# Designing an antibody Fv against an Alistipes specificity protein

The target is a type I restriction modification DNA specificity domain-containing protein from Alistipes.

Target sequence: MTKKGDILLERSGGTKDNPVGRVAYFNENDAYVANNFTQTLRSIGDIESYYLFHFLFYYYKMNKMKIRSMGNQTTGIQNLNMDDYMQIAIPVPPREHQELFISIAKQAEKSKSELRQAIEKIDRVMKSLMQ

Starting Fv, numbered sequentially along each chain: VH: EVQLVQSGAEVKKPGESLRISCKGSGYTFTSYYIEWVRQMPGKGLEWMGDIYPDDSSTTYSPSFQGHVTISADKSISTAYLQWSSLKASDTAMYYCARVFKPPSTILDYWGQGTLVTVSS VL: DIVMTQTPLSLPVTPGEPASISCKSSQSVRLLLNGRYNMTWYLQKPGQSPQLLIYWDSKRFSGVPDRFSGSGSGTDFTLKISRVEAEDVGVYYCQNAVFFQVTFGQGTKLEIK

Predicted starting complex, target first:
């Protein structure tokens, strides 16, 4: 059962240009049955759920080929290697910086016409978090 | 037994091109990232970049982006590090290494190193 | 980039005695799976390539003697050698990685005094 704050991870499917491993944020406290092609992730400890979601979303967008390397492909369907995926290294900045990242990521969601500028801001914040 | 065997030492002049190689054996070459690491004389380790031989995708350190080219030929299980125009500051030992855990980037096997000397 | 700072840079040790090497990162980096930290330790013996010792902050690589141990959390990590042997001489490097970007510490030269 998925809960509000859970992250839904695509485990199977994908295409040549869109490898398996896409994520979505579950914003409802509903009795919701995940299918066989998804995996539920829950944030731990000092990592905010929304921060983890936006980080994994950004990670996928910027590292599609690396995500592809975690997948197996038979007959055109990719299956994500969960042992590799679960070893993704996550920067854990102070809570204030996590919230800054969240706010910038939400801004990018709201304005498609200003998307280029928001992407540049996110990229700079992510590079700063890596310093 | 997993082995990474690098090409031999090189002595070059500034401005010359160079390609050095790293041949993997004893494992499925296309299933593992290969990293390149520079060690200047008397200095520590510096990461240069990587390649996934299956699809030739690469990542470069910002310090080396545009200065070197990383490539691979999966048909002969070989990765390459290449300069189009060497500088004296490129004098160093260059290592290739295999990634044990790709997201964590843990380097479990290293080549023996290739010494590149660039002098006038 | 993550900055990795090792101390000390030179560590003379009497054989049979313990040794301790510190590594501090500018950023805390955890694994999604288990919350372990992405801290790796290598040894480069004189005239040799680096070799993997410890990964995921404390896990010993296959074949590494149990006198080597890793510990730490957050941004502060330690490699310990319970009883230094002559074969342990060389330069020790810590390493972190995130977004497939790799950073090494400056190295700690361990030598017999």
């Amino acid at each position: 059962m998925t809960k509000k704050g859970d992250i839904l991870l695509e485990r199977s499917g994908g295409t040549k240009d869109n490898p398996v491993g896409r994520v979505a944020y579950f914003n409802e406290n509903d009795a919701y049955v995940a299918n066989n092609f998804t995996q539920t992730l829950r944030s731990i400890g000092d990592i905010e759920s929304y921060y983890l979601f936006h980080f994994l979303f950004y990670y996928y967008k910027m590292n599609k080929m690396k995500i592809r390397s975690m997948g197996n492909q038979t007959t055109g369907i990719q299956n994500l290697n969960m042992d590799d995926y679960m070893q993704i290294a996550i920067p854990v900045p102070p809570r204030e910086h996590q919230e800054l990242f969240i706010s910038i990521a939400k801004q990018a969601e709201k304005s498609k016409s200003e998307l280029r500028q928001a992407i540049e801001k996110i990229d700079r914040v992510m590079k700063s978090l890596m310093q | 037994e997993v082995q990474l065997v690098q090409s031999g030492a090189e002595v070059k002049k500034p401005g010359e091109s160079l390609r050095i190689s790293c041949k993997g054996s004893g494992y499925t070459f296309t299933s593992y990232y290969i990293e390149w690491v520079r060690q200047m004389p008397g200095k520590g380790l510096e990461w240069m970049g990587d390649i996934y031989p299956d699809d030739s995708s690469t990542t470069y350190s910002p310090s080396f982006q545009g200065h070197v080219t990383i490539s691979a030929d999966k048909s002969i299980s070989t990765a390459y590090l290449q300069w189009s125009s060497l500088k004296a500051s490129d004098t160093a030992m260059y290592y290739c290494a295999r990634v044990f855990k790709p997201p964590s980037t843990i380097l479990d096997y290293w080549g023996q190193g290739t010494l590149v000397t660039v002098s006038s | 980039d993550i900055v990795m700072t090792q101390t000390p840079l030179s560590l003379p040790v009497t054989p049979g005695e313990p040794a301790s090497i510190s590594c501090k990162s500018s950023q805390s980096v955890r694994l999604l799976l288990n919350g372990r930290y992405n801290m790796t330790w290598y040894l480069q013996k004189p005239g040799q390539s680096p070799q993997l010792l410890i990964y995921w902050d404390s896990k010993r690589f296959s074949g590494v003697p149990d006198r080597f141990s890793g510990s730490g959390s957050g941004t502060d990590f330690t490699l310990k050698i319970s009883r230094v042997e002559a074969e342990d001489v060389g330069v020790y490097y810590c390493q972190n990685a995130v977004f497939f970007q790799v950073t090494f510490g400056q190295g700690t030269k361990l030598e017999i005094k």

None of these binders has been made or assayed, so all structures and binding effects are predictions.

## CDR-L1 and the CDR-H3 loop

The first design pairs VH Tyr52Gln with VL Arg30Ser, and predicted binding is essentially unchanged. VH Gln52 gives up the tyrosine's contact with target Ser69. VL Ser30 loses a salt bridge to target Asp46 and contact with Val92, but keeps its backbone hydrogen bond to Ile90. Both original side chains therefore seem dispensable. The starting Fv remains the working design.

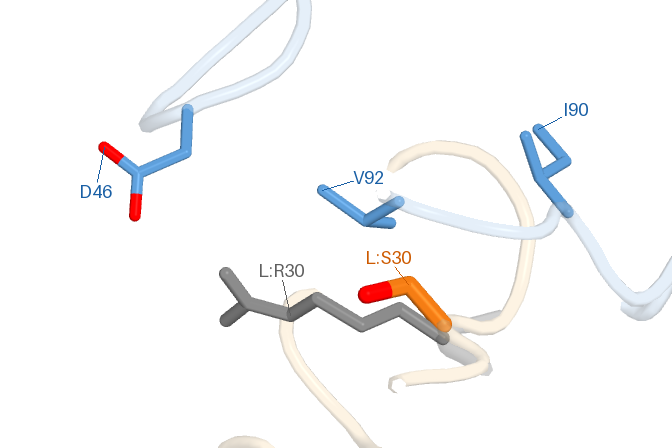
VL Arg30Ser near target Asp46, Ile90 and Val92, with the old side chain gray, the new one orange and target residues blue. Here and below, any dashes link polar atoms that lie close in one sampled model; the discussion ignores those that don't recur across predictions.

With VH Thr105Ser and VL Leu33Lys, predicted binding is improved. VH position 105 has no lasting target contact either way. VL Lys33 preserves the leucine's packing and backbone hydrogen bond with target Met86, and adds a salt bridge to Asp83. Lysine offers both a hydrocarbon stem and a charged tip, which plausibly explains the gain. Both edits enter the working design.

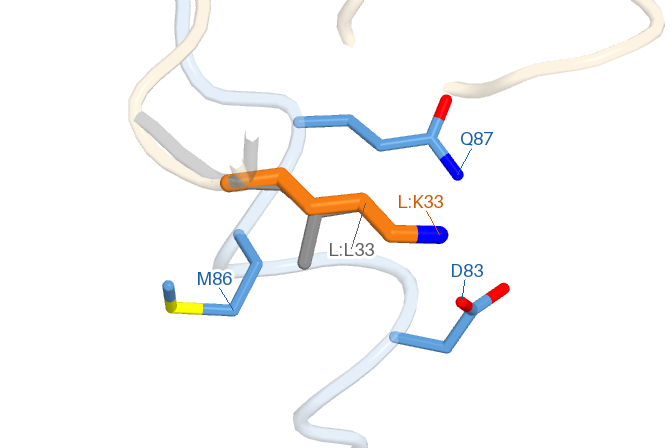
VL Leu33Lys beside target Asp83, Met86 and Gln87.

Adding VH Lys101Arg and VL Asn38Pro gives a design that outperforms the working design in silico. In CDR-H3, arginine keeps the lysine's contact with target Gln87 and forms a salt bridge to Asp84, perhaps through its longer reach. VL Pro38 rests against target Ala89, which asparagine only grazes. Either edit could be responsible, and both are carried forward.

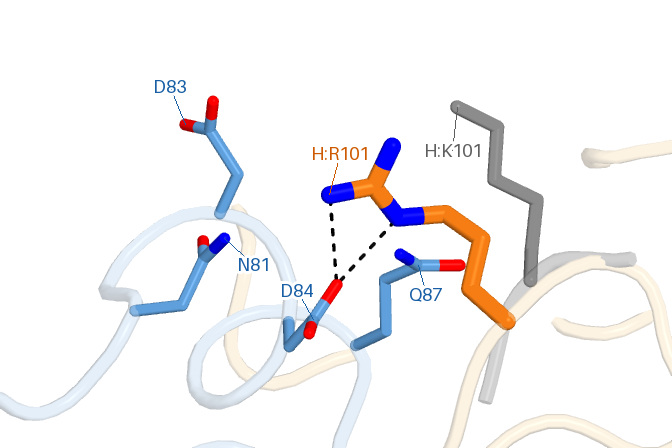
VH Lys101Arg near target Asp83, Asp84 and Gln87, with the old binder laid onto the new pose.

The combination of VH Pro103Gln and VL Leu32Phe is computed to be strongly unfavorable. VH Gln103 retains the proline's contacts with target Met70, Gln87 and Ile88 and hydrogen bonds to the Asp84 backbone, but the nearby VH Arg101 salt bridge disappears. VL Phe32 reaches further, to target Leu41, yet loses the backbone hydrogen bond to Met86. An oversized ring may displace CDR-L1, while removing proline may loosen CDR-H3. Neither edit is kept.

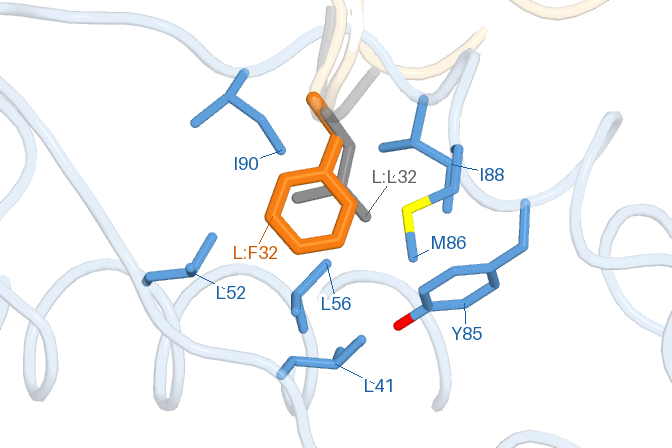
VL Leu32Phe among target Leu41, Leu52, Tyr85, Met86 and Ile88.

Predicted binding is much weaker with VH Arg101Leu and VL Phe100Leu. No reliable complex emerges, so new contacts cannot be read. Leucine cannot reproduce the VH Arg101 salt bridge to target Asp84, and the CDR-L3 edit removes a ring that lies against target Asn63. The lost charge is a reasonable suspect, though unproven. The working design stands.

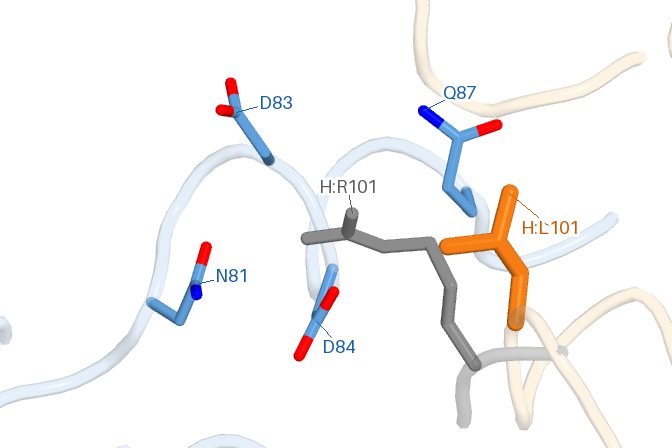
VH Arg101Leu near target Asp83, Asp84 and Gln87.

A design carrying VH Tyr52Ser and VL Leu32Val underperforms in silico and is set aside. VH Ser52 loses contact with target Ser69, as glutamine does without evident cost in the first design. VL Val32 keeps both backbone hydrogen bonds, to target Met86 and Ile88, but no longer reaches Leu52. The shorter side chain probably underfills this hydrophobic pocket.

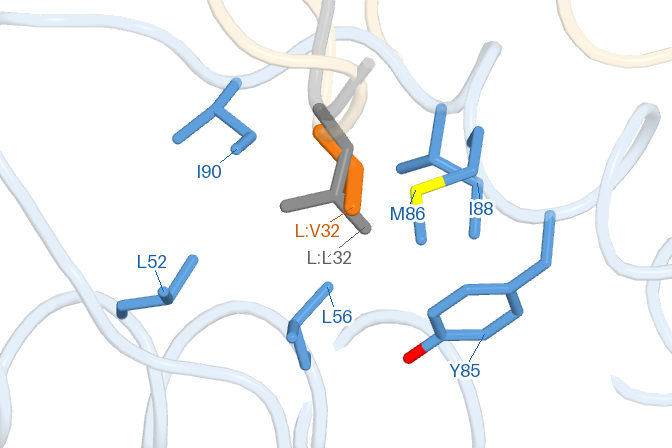
VL Leu32Val among target Leu52, Tyr85, Met86 and Ile88.

## CDR-L3 and neighboring contacts

Three edits together, VL Arg30Ala, VL Phe99Leu and VL Phe100Arg, make predicted binding stronger. VL Ala30 sheds the salt bridge to target Asp46 while retaining the backbone bond to Ile90. VL Leu99 stays against target Phe55 and Tyr59, trading Tyr58 for Met130, so an aliphatic side chain appears to suit this nonpolar surface. VL Arg100 only brushes target Met62 and Asn63. These contacts do not clearly explain the gain. All three edits join the working design.

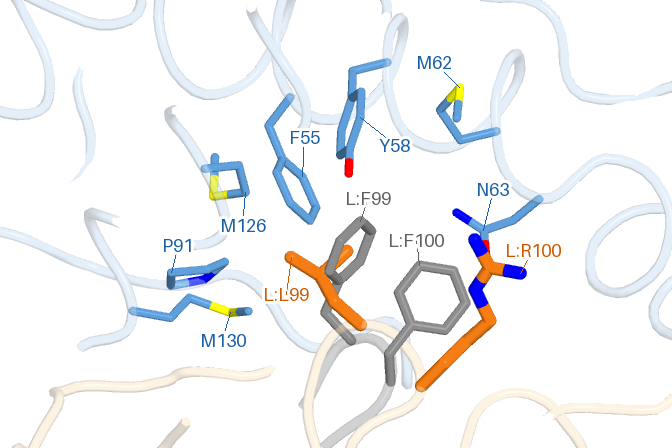
VL Phe99Leu and VL Phe100Arg near target Phe55, Tyr58, Met62, Asn63 and Met130.

With VH Pro103Ile and VL Gln101Tyr, the Fv is predicted to bind more weakly. VL Tyr101 meets target Met130 just as glutamine does. VH Ile103 still touches target Lys66 and Met70 but loses Asp84, Gln87 and Ile88, and the salt bridge from VH Asp50 to target Lys66 also breaks. Proline's compact, rigid ring may be what seats this loop. The edits are dropped.

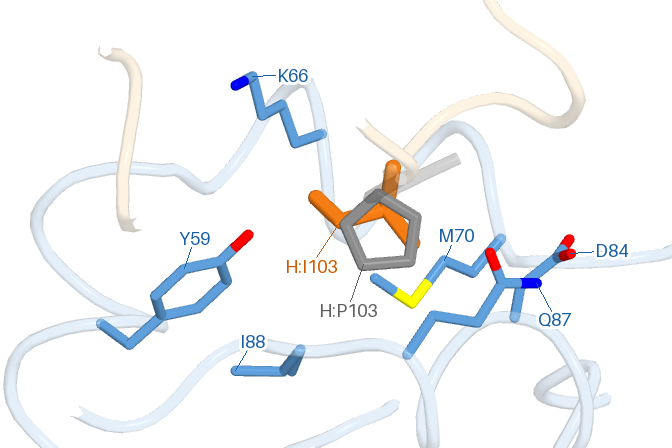
VH Pro103Ile near target Lys66, Met70, Asp84, Gln87 and Ile88.

## The heavy-chain rim and the pocket around target Leu52

VH Tyr33Val with VL Trp56Thr leaves predicted binding about the same. In CDR-H1, tyrosine lies against target Lys66 and Ser69, whereas valine just skims Met65 and Ser69. VH Tyr52 gains contacts with target Met65 and Arg68, possibly compensating. In CDR-L2, threonine loses the tryptophan's packing on target Gln87 but still hydrogen bonds to it. Neither ring appears essential, and the working design stays as it is.

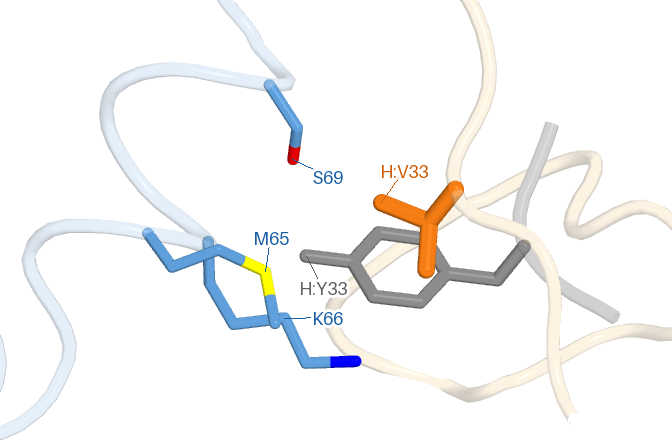
VH Tyr33Val beside target Met65, Lys66 and Ser69.

Introducing VH Tyr33Lys and VL Leu32Asp sharply reduces predicted binding, and the complex cannot be modeled with confidence. VL Leu32 ordinarily sits among target Leu52, Leu56, Tyr85, Met86 and Ile90, where burying a carboxylate should be costly. VH Lys33 could also repel target Lys66. Both edits are discarded.

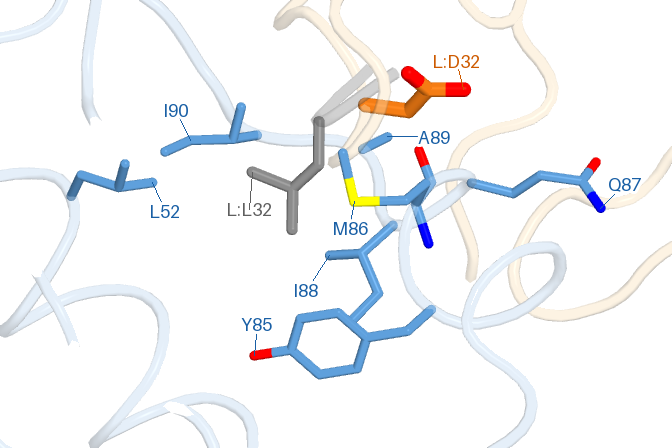
VL Leu32Asp near target Leu52, Tyr85, Met86 and Ile90, with the variant laid onto the earlier design's pose.

The design with VH Tyr52Leu, VH Ser104Asn and VL Leu32Phe underperforms badly in silico, with no dependable binding geometry. The replaced VH residues contribute little: Tyr52 touches target Ser69, and Ser104 grazes Gln87. VL Phe32 now features in two large losses with different accompanying edits, which suggests that the pocket accommodates its ring poorly. Nothing is carried forward.

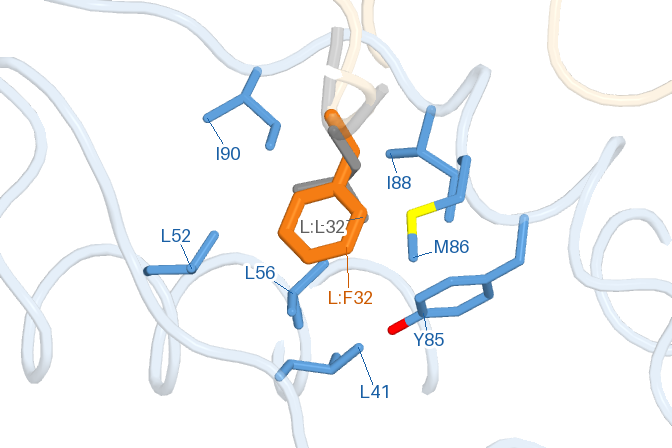
VL Leu32Phe among target Leu41, Leu52, Leu56, Met86 and Ile90.

## The loops facing target Asp84, Ile90 and Val92

Together, VH Tyr52Trp, VH Phe100Leu and VL Ser28Asn are computed to be unfavorable and are not retained. VH Trp52 still meets target Ser69, and VL Asn28 preserves the packing and backbone bond with target Val92. VH Leu100 loses only a marginal contact with target Gln87. Nearby, VH Arg101 shifts its packing from target Asp84 to Gln87, but the contacts offer no clear cause.

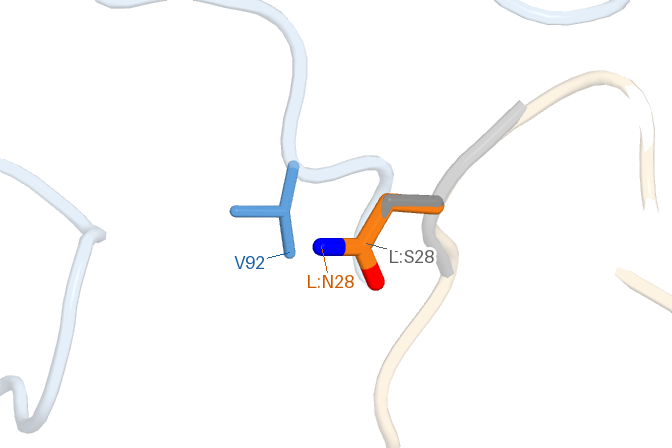
VL Ser28Asn beside target Val92.

Restoring two starting residues through VH Arg101Lys and VL Arg100Phe weakens predicted binding. VL Phe100 contacts target Tyr58 instead of skimming Met62 and Asn63. VH Lys101 makes only glancing contact with target Asp84, forfeiting the salt bridge, and VH Pro103 loses target Lys66 and Asp84. This suggests that positive charge alone is insufficient at VH position 101. The working design keeps both arginines.

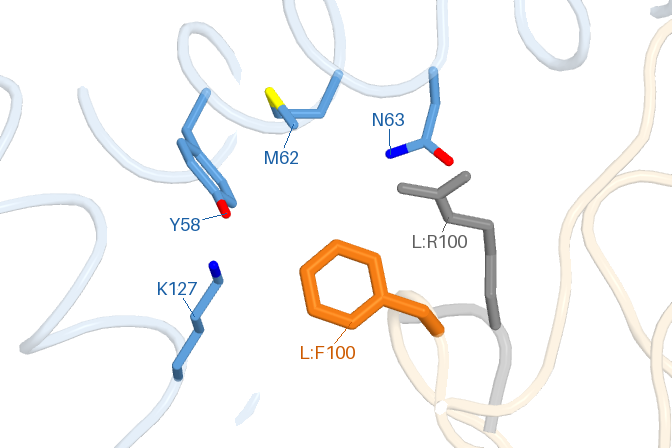
VL Arg100Phe near target Tyr58, Met62 and Asn63.

For VH Tyr33Phe, VL Ala30Ser and VL Leu32Gly, predicted binding is greatly reduced and no trustworthy complex is obtained. The first edit removes only a hydroxyl near target Lys66 and Ser69, and serine at VL position 30 is tolerated in the first design. Glycine is the likeliest cause, since it would empty the pocket around target Leu52 and make CDR-L1 more flexible. The set is rejected.

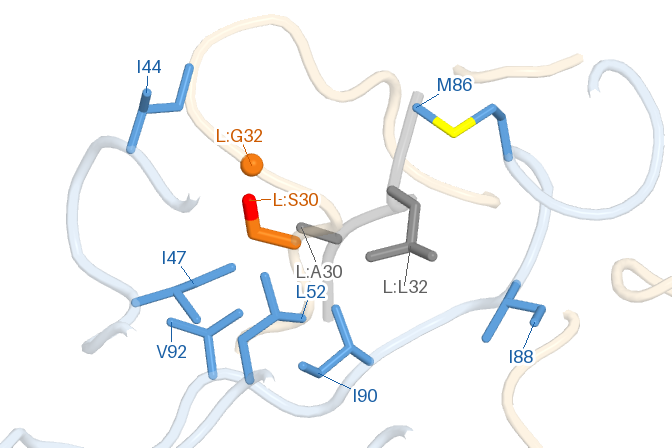
VL Leu32Gly and VL Ala30Ser near target Leu52, Met86, Ile90 and Val92, with the variant laid onto the earlier design's pose.

A design combining VH Tyr33Met and VL Ala30Leu is predicted to bind far more weakly and is also discarded. VL Leu30 keeps the backbone bond to target Ile90 and adds contact with Val92. VH Met33 stays on target Lys66 but exchanges Ser69 for Met65, while the VH Asp50 salt bridge to Lys66 is lost. That loss may contribute, although the contacts do not account for so large a drop.

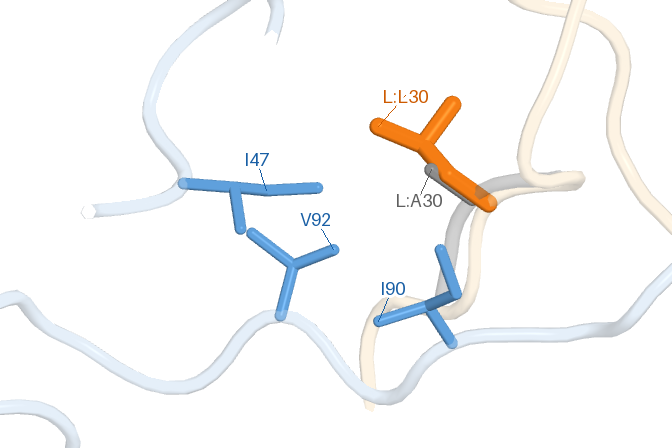
VL Ala30Leu near target Ile47, Ile90 and Val92.

## The whole interface

The best design overall carries VH Lys101Arg and Thr105Ser, with VL Arg30Ala, Leu33Lys, Asn38Pro, Phe99Leu and Phe100Arg. It far outperforms the starting Fv in silico, and its interface is predicted with moderate confidence.

Final sequence: VH: EVQLVQSGAEVKKPGESLRISCKGSGYTFTSYYIEWVRQMPGKGLEWMGDIYPDDSSTTYSPSFQGHVTISADKSISTAYLQWSSLKASDTAMYYCARVFRPPSSILDYWGQGTLVTVSS VL: DIVMTQTPLSLPVTPGEPASISCKSSQSVALLKNGRYPMTWYLQKPGQSPQLLIYWDSKRFSGVPDRFSGSGSGTDFTLKISRVEAEDVGVYYCQNAVLRQVTFGQGTKLEIK

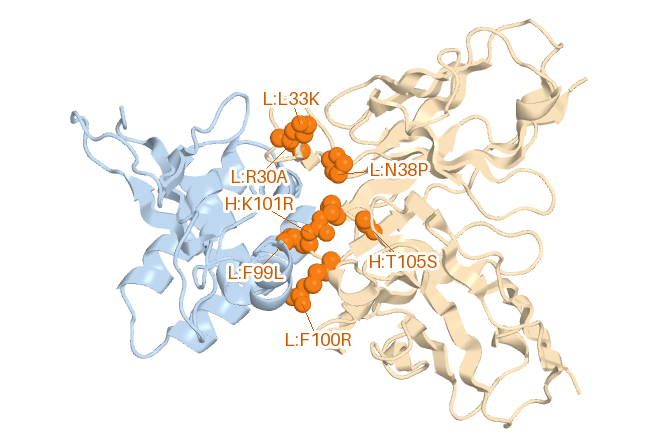
The final complex, with the target pale blue, the binder pale orange and side chains that differ from the start as orange spheres.

The predictions favor a CDR-L1 whose backbone pairs with target Met86, Ile88, Ile90 and Val92, with VL Leu32 filling the adjacent hydrophobic pocket. Every design that makes this residue smaller, aromatic or charged fares worse, although always alongside other edits. VL Pro38, Val98 and Leu99 supply further nonpolar contact across target Ala89, Pro91, Phe55, Tyr59 and Met130. VL Lys33 accompanies a gain, but its salt bridge to target Asp83 does not persist in the final model.

On the heavy chain, the predictions favor VH Arg101 opposite target Asp84, VH Asp50 opposite target Lys66, and a compact VH Pro103 against target Met70 and Ile88. VL position 30 can be small, and the rings at VH positions 33 and 52 and VL position 56 can be spared in some combinations. Above all, the models argue against replacing VL Leu32, VH Arg101 or VH Pro103, and against added bulk that costs a backbone hydrogen bond.